Side-chain preferences of a minibinder against a DUF190 domain-containing protein

The starting design is a 94-residue minibinder that sits edge to edge with its target, a DUF190 domain-containing protein. Its fourth strand pairs with a target strand, and its second helix lies against a target helix. All structures and outcomes here are computed rather than measured, with each effect on binding judged from a predicted complex.

Target sequence: MSTTNHDAESADATEPLLTTRSKKVRFYIPIEKDGAKEIVETVITRLARHFGGATRLPAKGAYVMNDGELVLEEVAVVDCFGVDGGLDELSQIACEIKAGLDEESVAFEITDVATAFA

Starting binder sequence: MKVRVELEDLEDGVFKANITVTDDDGTVTPDSFTASYDNLDEMLDKIDETEEFSDEQKANAKEAAKAAHKVAKKMAENNEDGVPFRIWLMMTQN

A model of the two together, with the target as the first chain:
Amino acid sequence: MSTTNHDAESADATEPLLTTRSKKVRFYIPIEKDGAKEIVETVITRLARHFGGATRLPAKGAYVMNDGELVLEEVAVVDCFGVDGGLDELSQIACEIKAGLDEESVAFEITDVATAFA
Amino acid sequence: MKVRVELEDLEDGVFKANITVTDDDGTVTPDSFTASYDNLDEMLDKIDETEEFSDEQKANAKEAAKAAHKVAKKMAENNEDGVPFRIWLMMTQN
Repeated sequence: MSTTNHDAESADATEPLLTTRSKKVRFYIPIEKDGAKEIVETVITRLARHFGGATRLPAKGAYVMNDGELVLEEVAVVDCFGVDGGLDELSQIACEIKAGLDEESVAFEITDVATAFA
Repeated sequence: MKVRVELEDLEDGVFKANITVTDDDGTVTPDSFTASYDNLDEMLDKIDETEEFSDEQKANAKEAAKAAHKVAKKMAENNEDGVPFRIWLMMTQN
């Protein structure tokens, strides 16, 4: 059975065709340093204002350093759906995380997801 | 398939890239090179030249590389104090 091209549909998309494929970003923000909670709130606010929503999850990270030492830390995970074409905004958010936390590294994921909106 | 891209900022507008492709069966294929922020095509060409990558792996690695390059370039442009940085990006197909 052949698959019909979605581009043949009109812009009037009051019904979902199946699911909408989109991109989700996940930022990993260390929260043990002073000021980190303010940075997390700023990231959540920027994502919500630009993309329409953001979700925060508490987490713990475990990392092995170059010298073999195991480091455990508290991390805020911030998810945002629908970030397709938003790399300029995501880049600015990464810059704020680095500058605000004085971090050497910024970690994030981009995942293709199937979503449905009613 | 998962693609991990680590970009480590270096001096003089260049970065070191470590790219790791993990297939659904768990097979890991690495690639490593240096490239410049001013020339995304250079980075993409180096990925295309990686003979160990299949055509599908090249396509997925280039998608991840484009995203990582854009973020790292923006961070490098805003790195006024010159403190070395790196980014870690994981891109997962679902």

Along the strand, binder R86, W88, M90 and T92 form backbone hydrogen bonds with the target between E104 and D112. On the helix, binder A67, V71 and M75 cover a surface that includes target L87, S91, C95 and F108. Binder E63 and K70 make salt bridges with target K23 and D88, respectively. Each mutant is made from the running best, initially this design, and compared with it.

The model indicates that swapping F to T at position 85 weakens the interface. In the binder's fourth strand, F85 rests against target K98, whereas the mutant cannot be placed reliably on the target. A small, polar threonine probably covers the hydrocarbon stem of the lysine less well than a ring does.

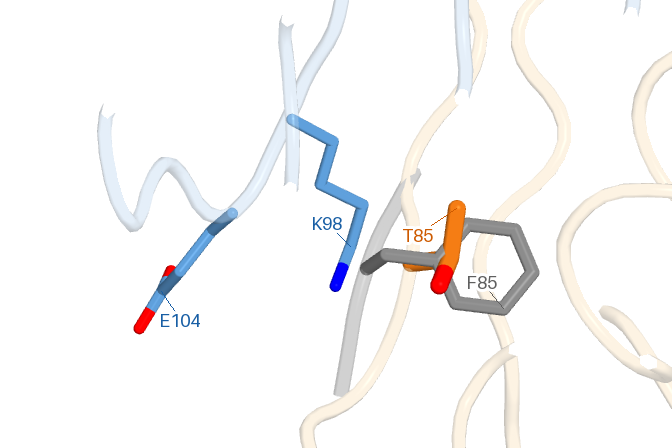
The swap of F to T at position 85, with the old side chain gray, the new one orange and target K98 and E104 blue. Only one of the repeated predictions is pictured each time, with dashes for its possible hydrogen bonds; the discussion ignores those that don't recur across predictions.

The mutant with E to R at position 63 is predicted to be the weaker binder. This helix glutamate forms a salt bridge with target K23 but also lies near the like-charged target D112. The arginine's contacts are uncertain, although the result suggests that pairing with K23 matters more than relieving repulsion from D112.

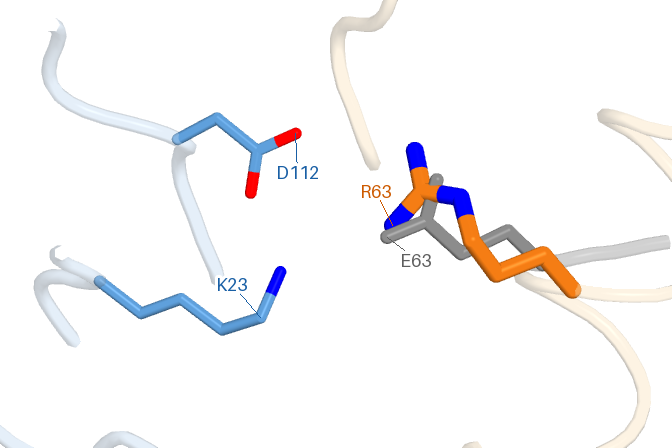
E to R at position 63, beside target K23 and D112.

Read from the prediction, I to V at position 87 probably makes no real difference to affinity. Binder I87, in the fourth strand, only grazes target V106, so shortening it may sacrifice little. The mutant's placement is too doubtful to confirm this, and the isoleucine stays.

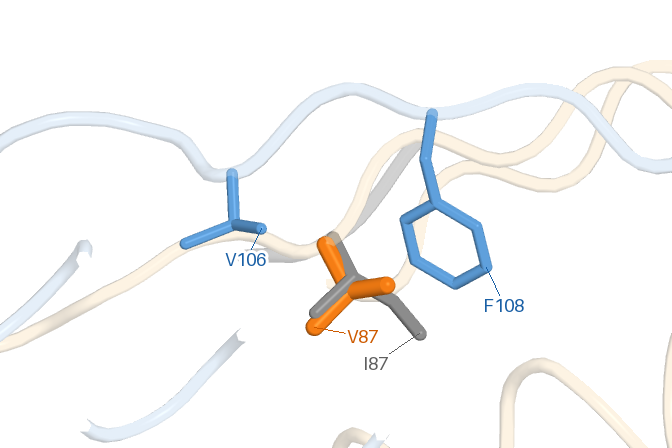
I to V at position 87, with target V106 and F108.

On a first computed assessment, N to G at position 78 seems to hurt binding. N78 lies at the end of the binder's second helix against target C95, and the mutant yields no dependable arrangement. Glycine removes the contacting side chain and may also loosen the helix.

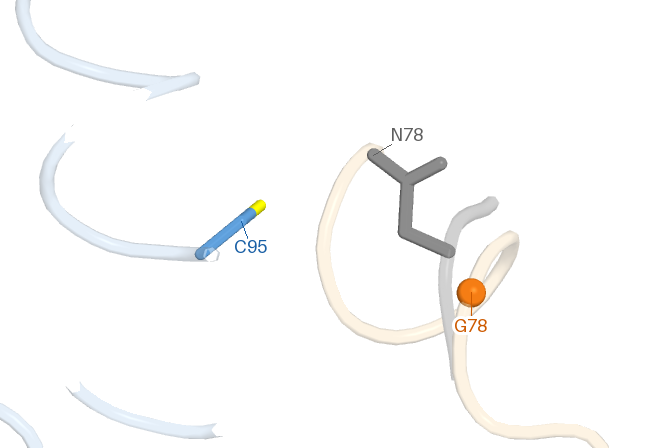
N to G at position 78, near target C95.

Following the swap of N to D at position 79, the complex is predicted to be less stable. This loop asparagine hydrogen-bonds to target K98. Aspartate could in principle pair with the lysine, but the mutant's position on the target is unresolved, leaving the loss unexplained.

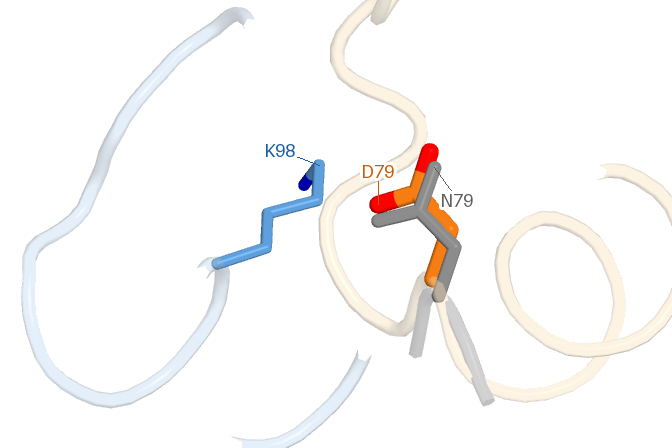
N to D at position 79, beside target K98.

The calculation for I to L at position 87 gives much tighter binding, and this mutant becomes the running best. Where isoleucine scarcely reached target V106, leucine packs against both V106 and F108. Binder M75 gains contact with target A94, and binder W88 with F108, while binder E63 is no longer close to target D112 and binder L89 loses target I110. Moving the side-chain branch farther from the backbone apparently suits this hydrophobic patch.

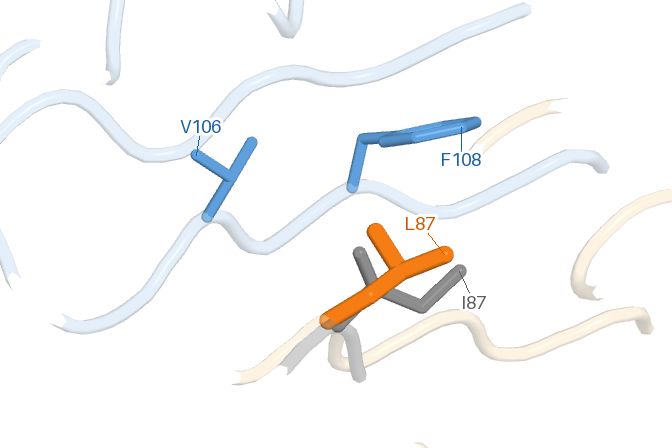
I to L at position 87, with target V106 and F108.

According to the model, M to H at position 90 weakens the interface. Histidine keeps this strand residue's backbone hydrogen bonds to target F108 and I110 and its packing on target E109. Binder W88 loses its packing against F108, which may contribute, but the local contacts offer no explanation.

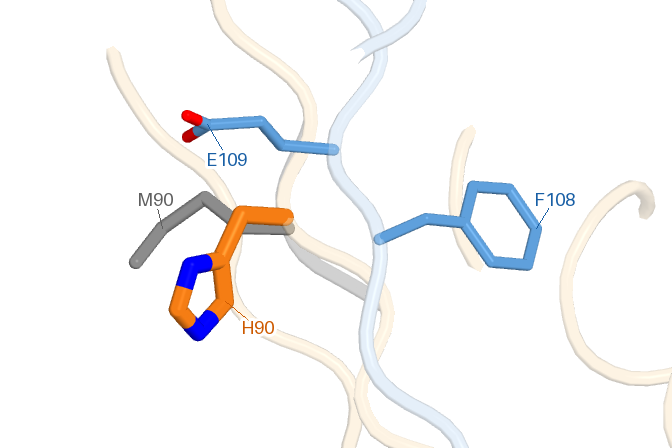
M to H at position 90, alongside target F108 and E109.

Built from the running best, the mutant with V to S at position 71 and Q to S at position 93 is predicted to bind neither more nor less strongly. In the helix, S71 still touches target S91 and F108, giving up target L87 but adding a hydrogen bond to S91. At the strand's end, position 93 remains marginal to target D112. Binder K70 and K74 gain packing as M75 and W88 lose some, so the changes may cancel. Neither swap is kept.

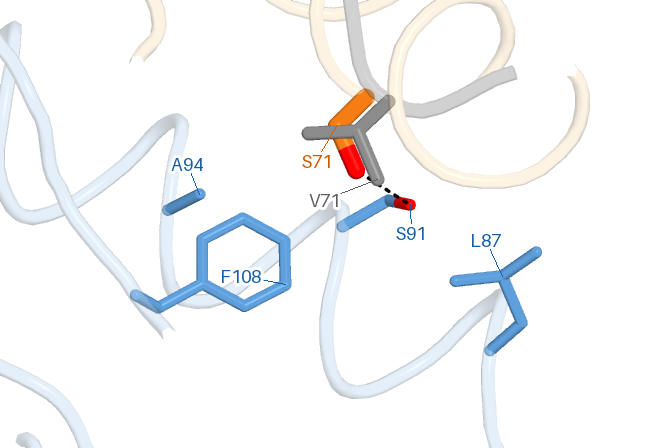
V to S at position 71, among target L87, S91, A94 and F108.

The likeliest reading of N to D at position 79, now made with leucine at binder position 87, is no real change in predicted affinity. The hydrogen bond to target K98 becomes a salt bridge, and the swap is not retained. Its effect appears to depend on the surrounding design, but in neither setting does the added charge help.

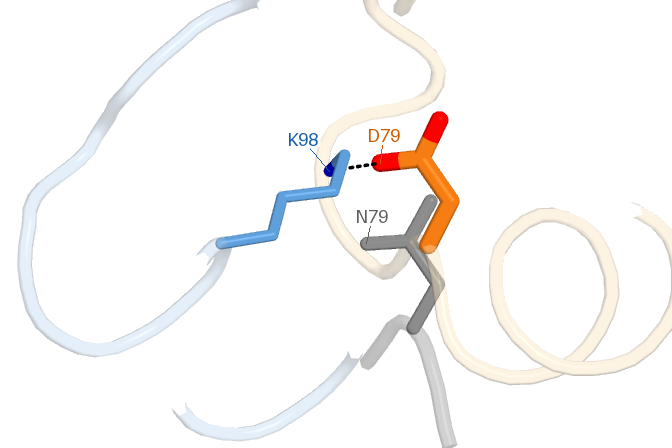
N to D at position 79, shown with target K98.

In the computed comparison, V to K at position 83 seems to help binding, and it is carried forward. The loop valine only brushed target K98, while lysine reaches target D102 to form a salt bridge. Binder L89 also regains target I110. A long, positive side chain plausibly puts a nearly idle position to use.

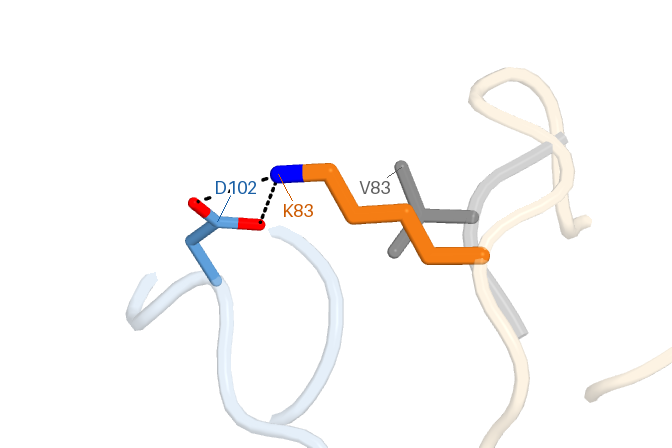
V to K at position 83, near target D102.

After the swap of V to I at position 71, the modelled complex is less stable. Isoleucine keeps target S91 and F108 but loses target L87. Since the serine mutant lost that contact without a net penalty, the cause may be extra bulk between the helices or the lack of a compensating hydrogen bond.

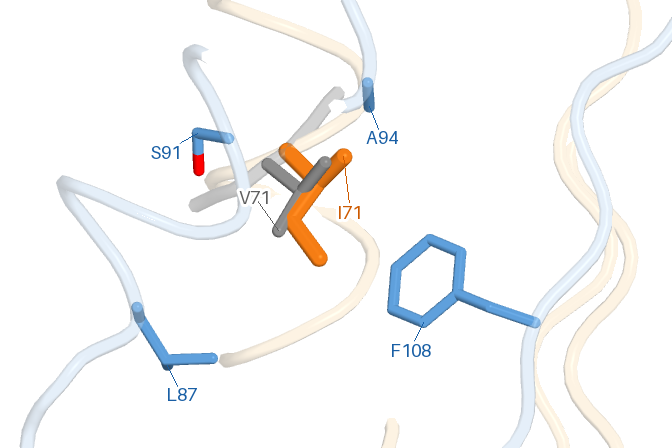
V to I at position 71, among target L87, S91, A94 and F108.

Weaker binding is computed for M to Y at position 90. The backbone pairing and the contact with target E109 persist, but neighbouring binder L89 no longer packs against target I110. Together with the histidine result, this suggests that a rigid ring here disturbs packing nearby on the strand.

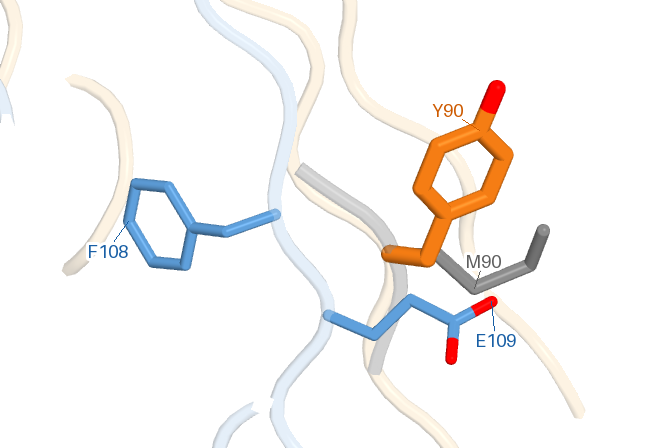
M to Y at position 90, alongside target F108 and E109.

The model finds that L to W at position 89 greatly weakens the interface. Binder L89 extends from the strand onto target F108 and I110, and with tryptophan no credible docking emerges. The indole is probably too large to fit while the strands remain paired.

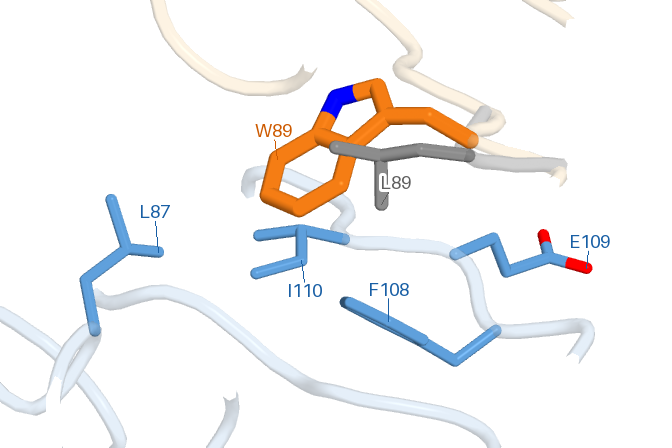
L to W at position 89, with target L87, F108, E109 and I110.

The mutant combining K to W at position 83 with F to E at position 85 is expected to be a far weaker binder. Its contacts cannot be assigned with confidence. One swap removes the charge that pairs with target D102, while the other replaces the ring on target K98 with an acid, in a region that includes target D102 and E104. Either could be costly, and their shares cannot be separated.

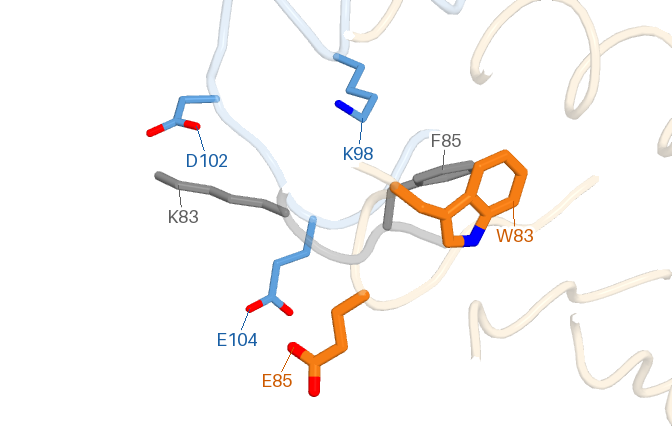
K to W at position 83 and F to E at position 85, laid onto the earlier design's pose, with target K98, D102 and E104.

For A to L at position 67, the prediction points to a probable large loss of affinity. The helix alanine touches only target L87, whereas leucine also reaches target F108 and I110. Binder L87 and W88 gain contacts too, but binder N78 loses target C95, binder L89 loses I110, and a salt bridge between binder D81 and target K98 disappears. The larger residue may act as a wedge, making its own contacts at the expense of the wider fit.

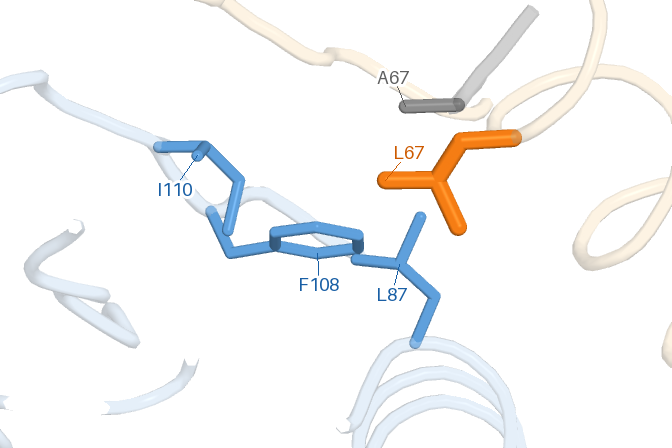
A to L at position 67, facing target L87, F108 and I110.

As modelled, R to M at position 86 with M to G at position 90 seems neutral for binding. Both strand positions keep their backbone hydrogen bonds, and M86 still lies against target S105. G90 gives up target E109, and binder L89 loses target I110, so that loss alone is unlikely to explain the tyrosine result. These positions may contribute mainly through the backbone. The running best is unchanged.

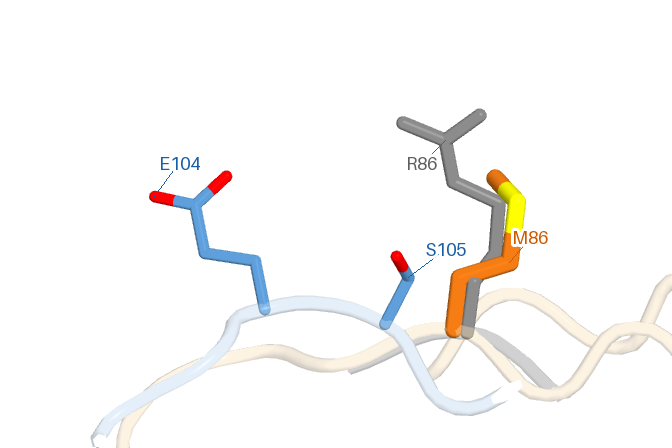
R to M at position 86, beside target E104 and S105.

With P to Y at position 84 and W to K at position 88, the complex is predicted to be more stable, and both swaps enter the running best. In the loop, Y84 skims target E104 as proline did. In the strand, K88 preserves the backbone bonds to target V106 and F108 and the packing on target A107. Binder D81 loses its salt bridge with target K98. These contacts do not account for the gain, and neither swap can be credited alone.

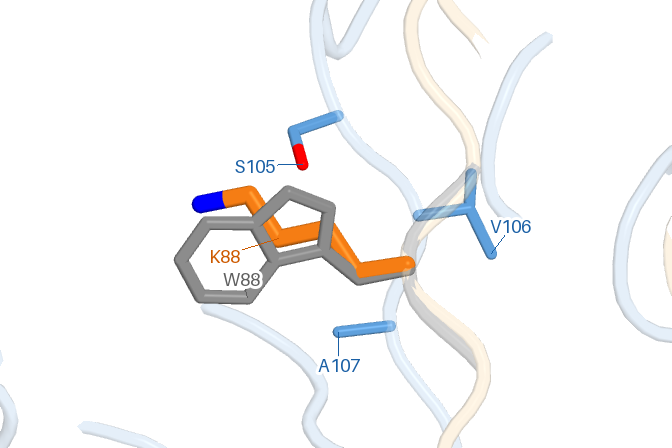
W to K at position 88, alongside target S105, V106 and A107.

The model reports a much weaker interface for F to H at position 85. Phenylalanine lies against target K98, but the histidine mutant has no well-defined placement. A ring alone seems insufficient, perhaps because imidazole is smaller and more polar.

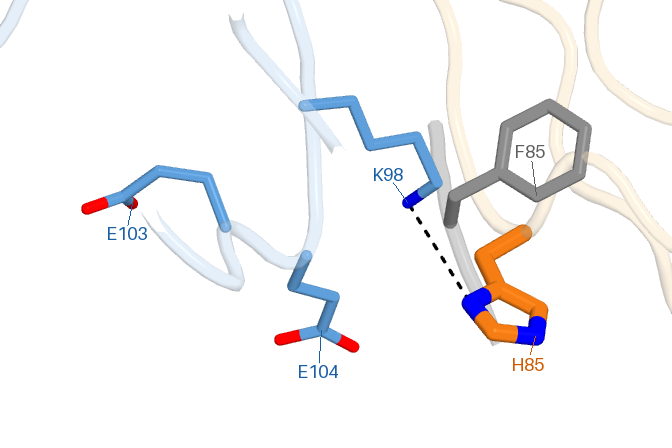
F to H at position 85, near target K98, E103 and E104.

The mutant with F to L at position 85 is predicted to bind far more weakly than the running best. Whether leucine keeps the contact with target K98 is unknown, because the modelled arrangement is unreliable. With threonine and histidine also disfavored, the position appears to need the size and flat, nonpolar face of phenylalanine.

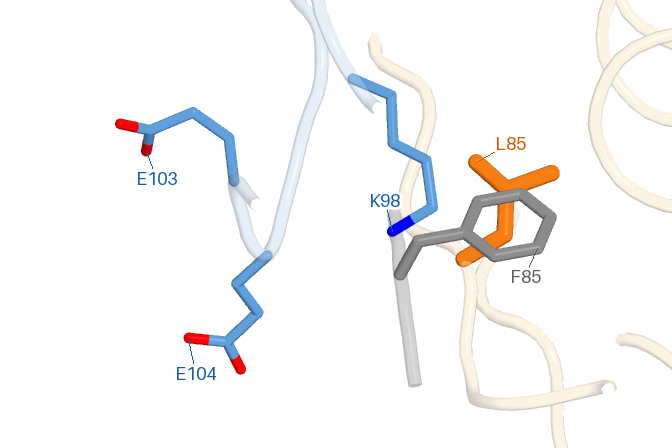
F to L at position 85, near target K98, E103 and E104.

The best design overall carries V to K at position 83, P to Y at position 84, I to L at position 87 and W to K at position 88. Its interface is modelled with confidence, and it is predicted to bind far better than the start.

Final binder sequence: MKVRVELEDLEDGVFKANITVTDDDGTVTPDSFTASYDNLDEMLDKIDETEEFSDEQKANAKEAAKAAHKVAKKMAENNEDGKYFRLKLMMTQN

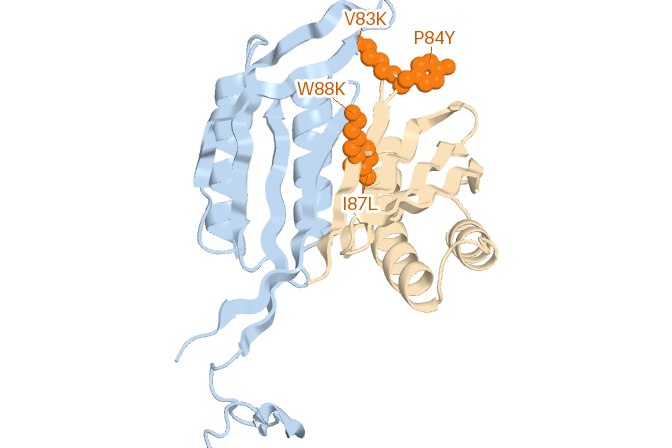
The whole final complex, with the target pale blue, the binder pale orange and the side chains that differ from the start as orange spheres.

Against this target, the predictions favor a binder strand that pairs with the backbone from target E104 to D112 and carries closely fitted hydrophobic side chains. These are phenylalanine at position 85 against target K98, leucine at 87 against target F108, and leucine at 89 against target F108 and I110. Around this core they favor lysine at 83 for target D102, glutamate at 63 for target K23, and asparagines at 78 and 79 for target C95 and K98. Tyrosine at 84 and lysine at 88 are supported only as a pair.

The predictions also favor keeping the binder's helix face compact, with alanine at 67 and nothing larger than valine at 71. They argue against tryptophan at 89, histidine or tyrosine at 90, glycine at 78, arginine at 63 and every replacement tried at 85. Across the hydrophobic face, the shape of a side chain appears to matter more than how many target residues it can reach.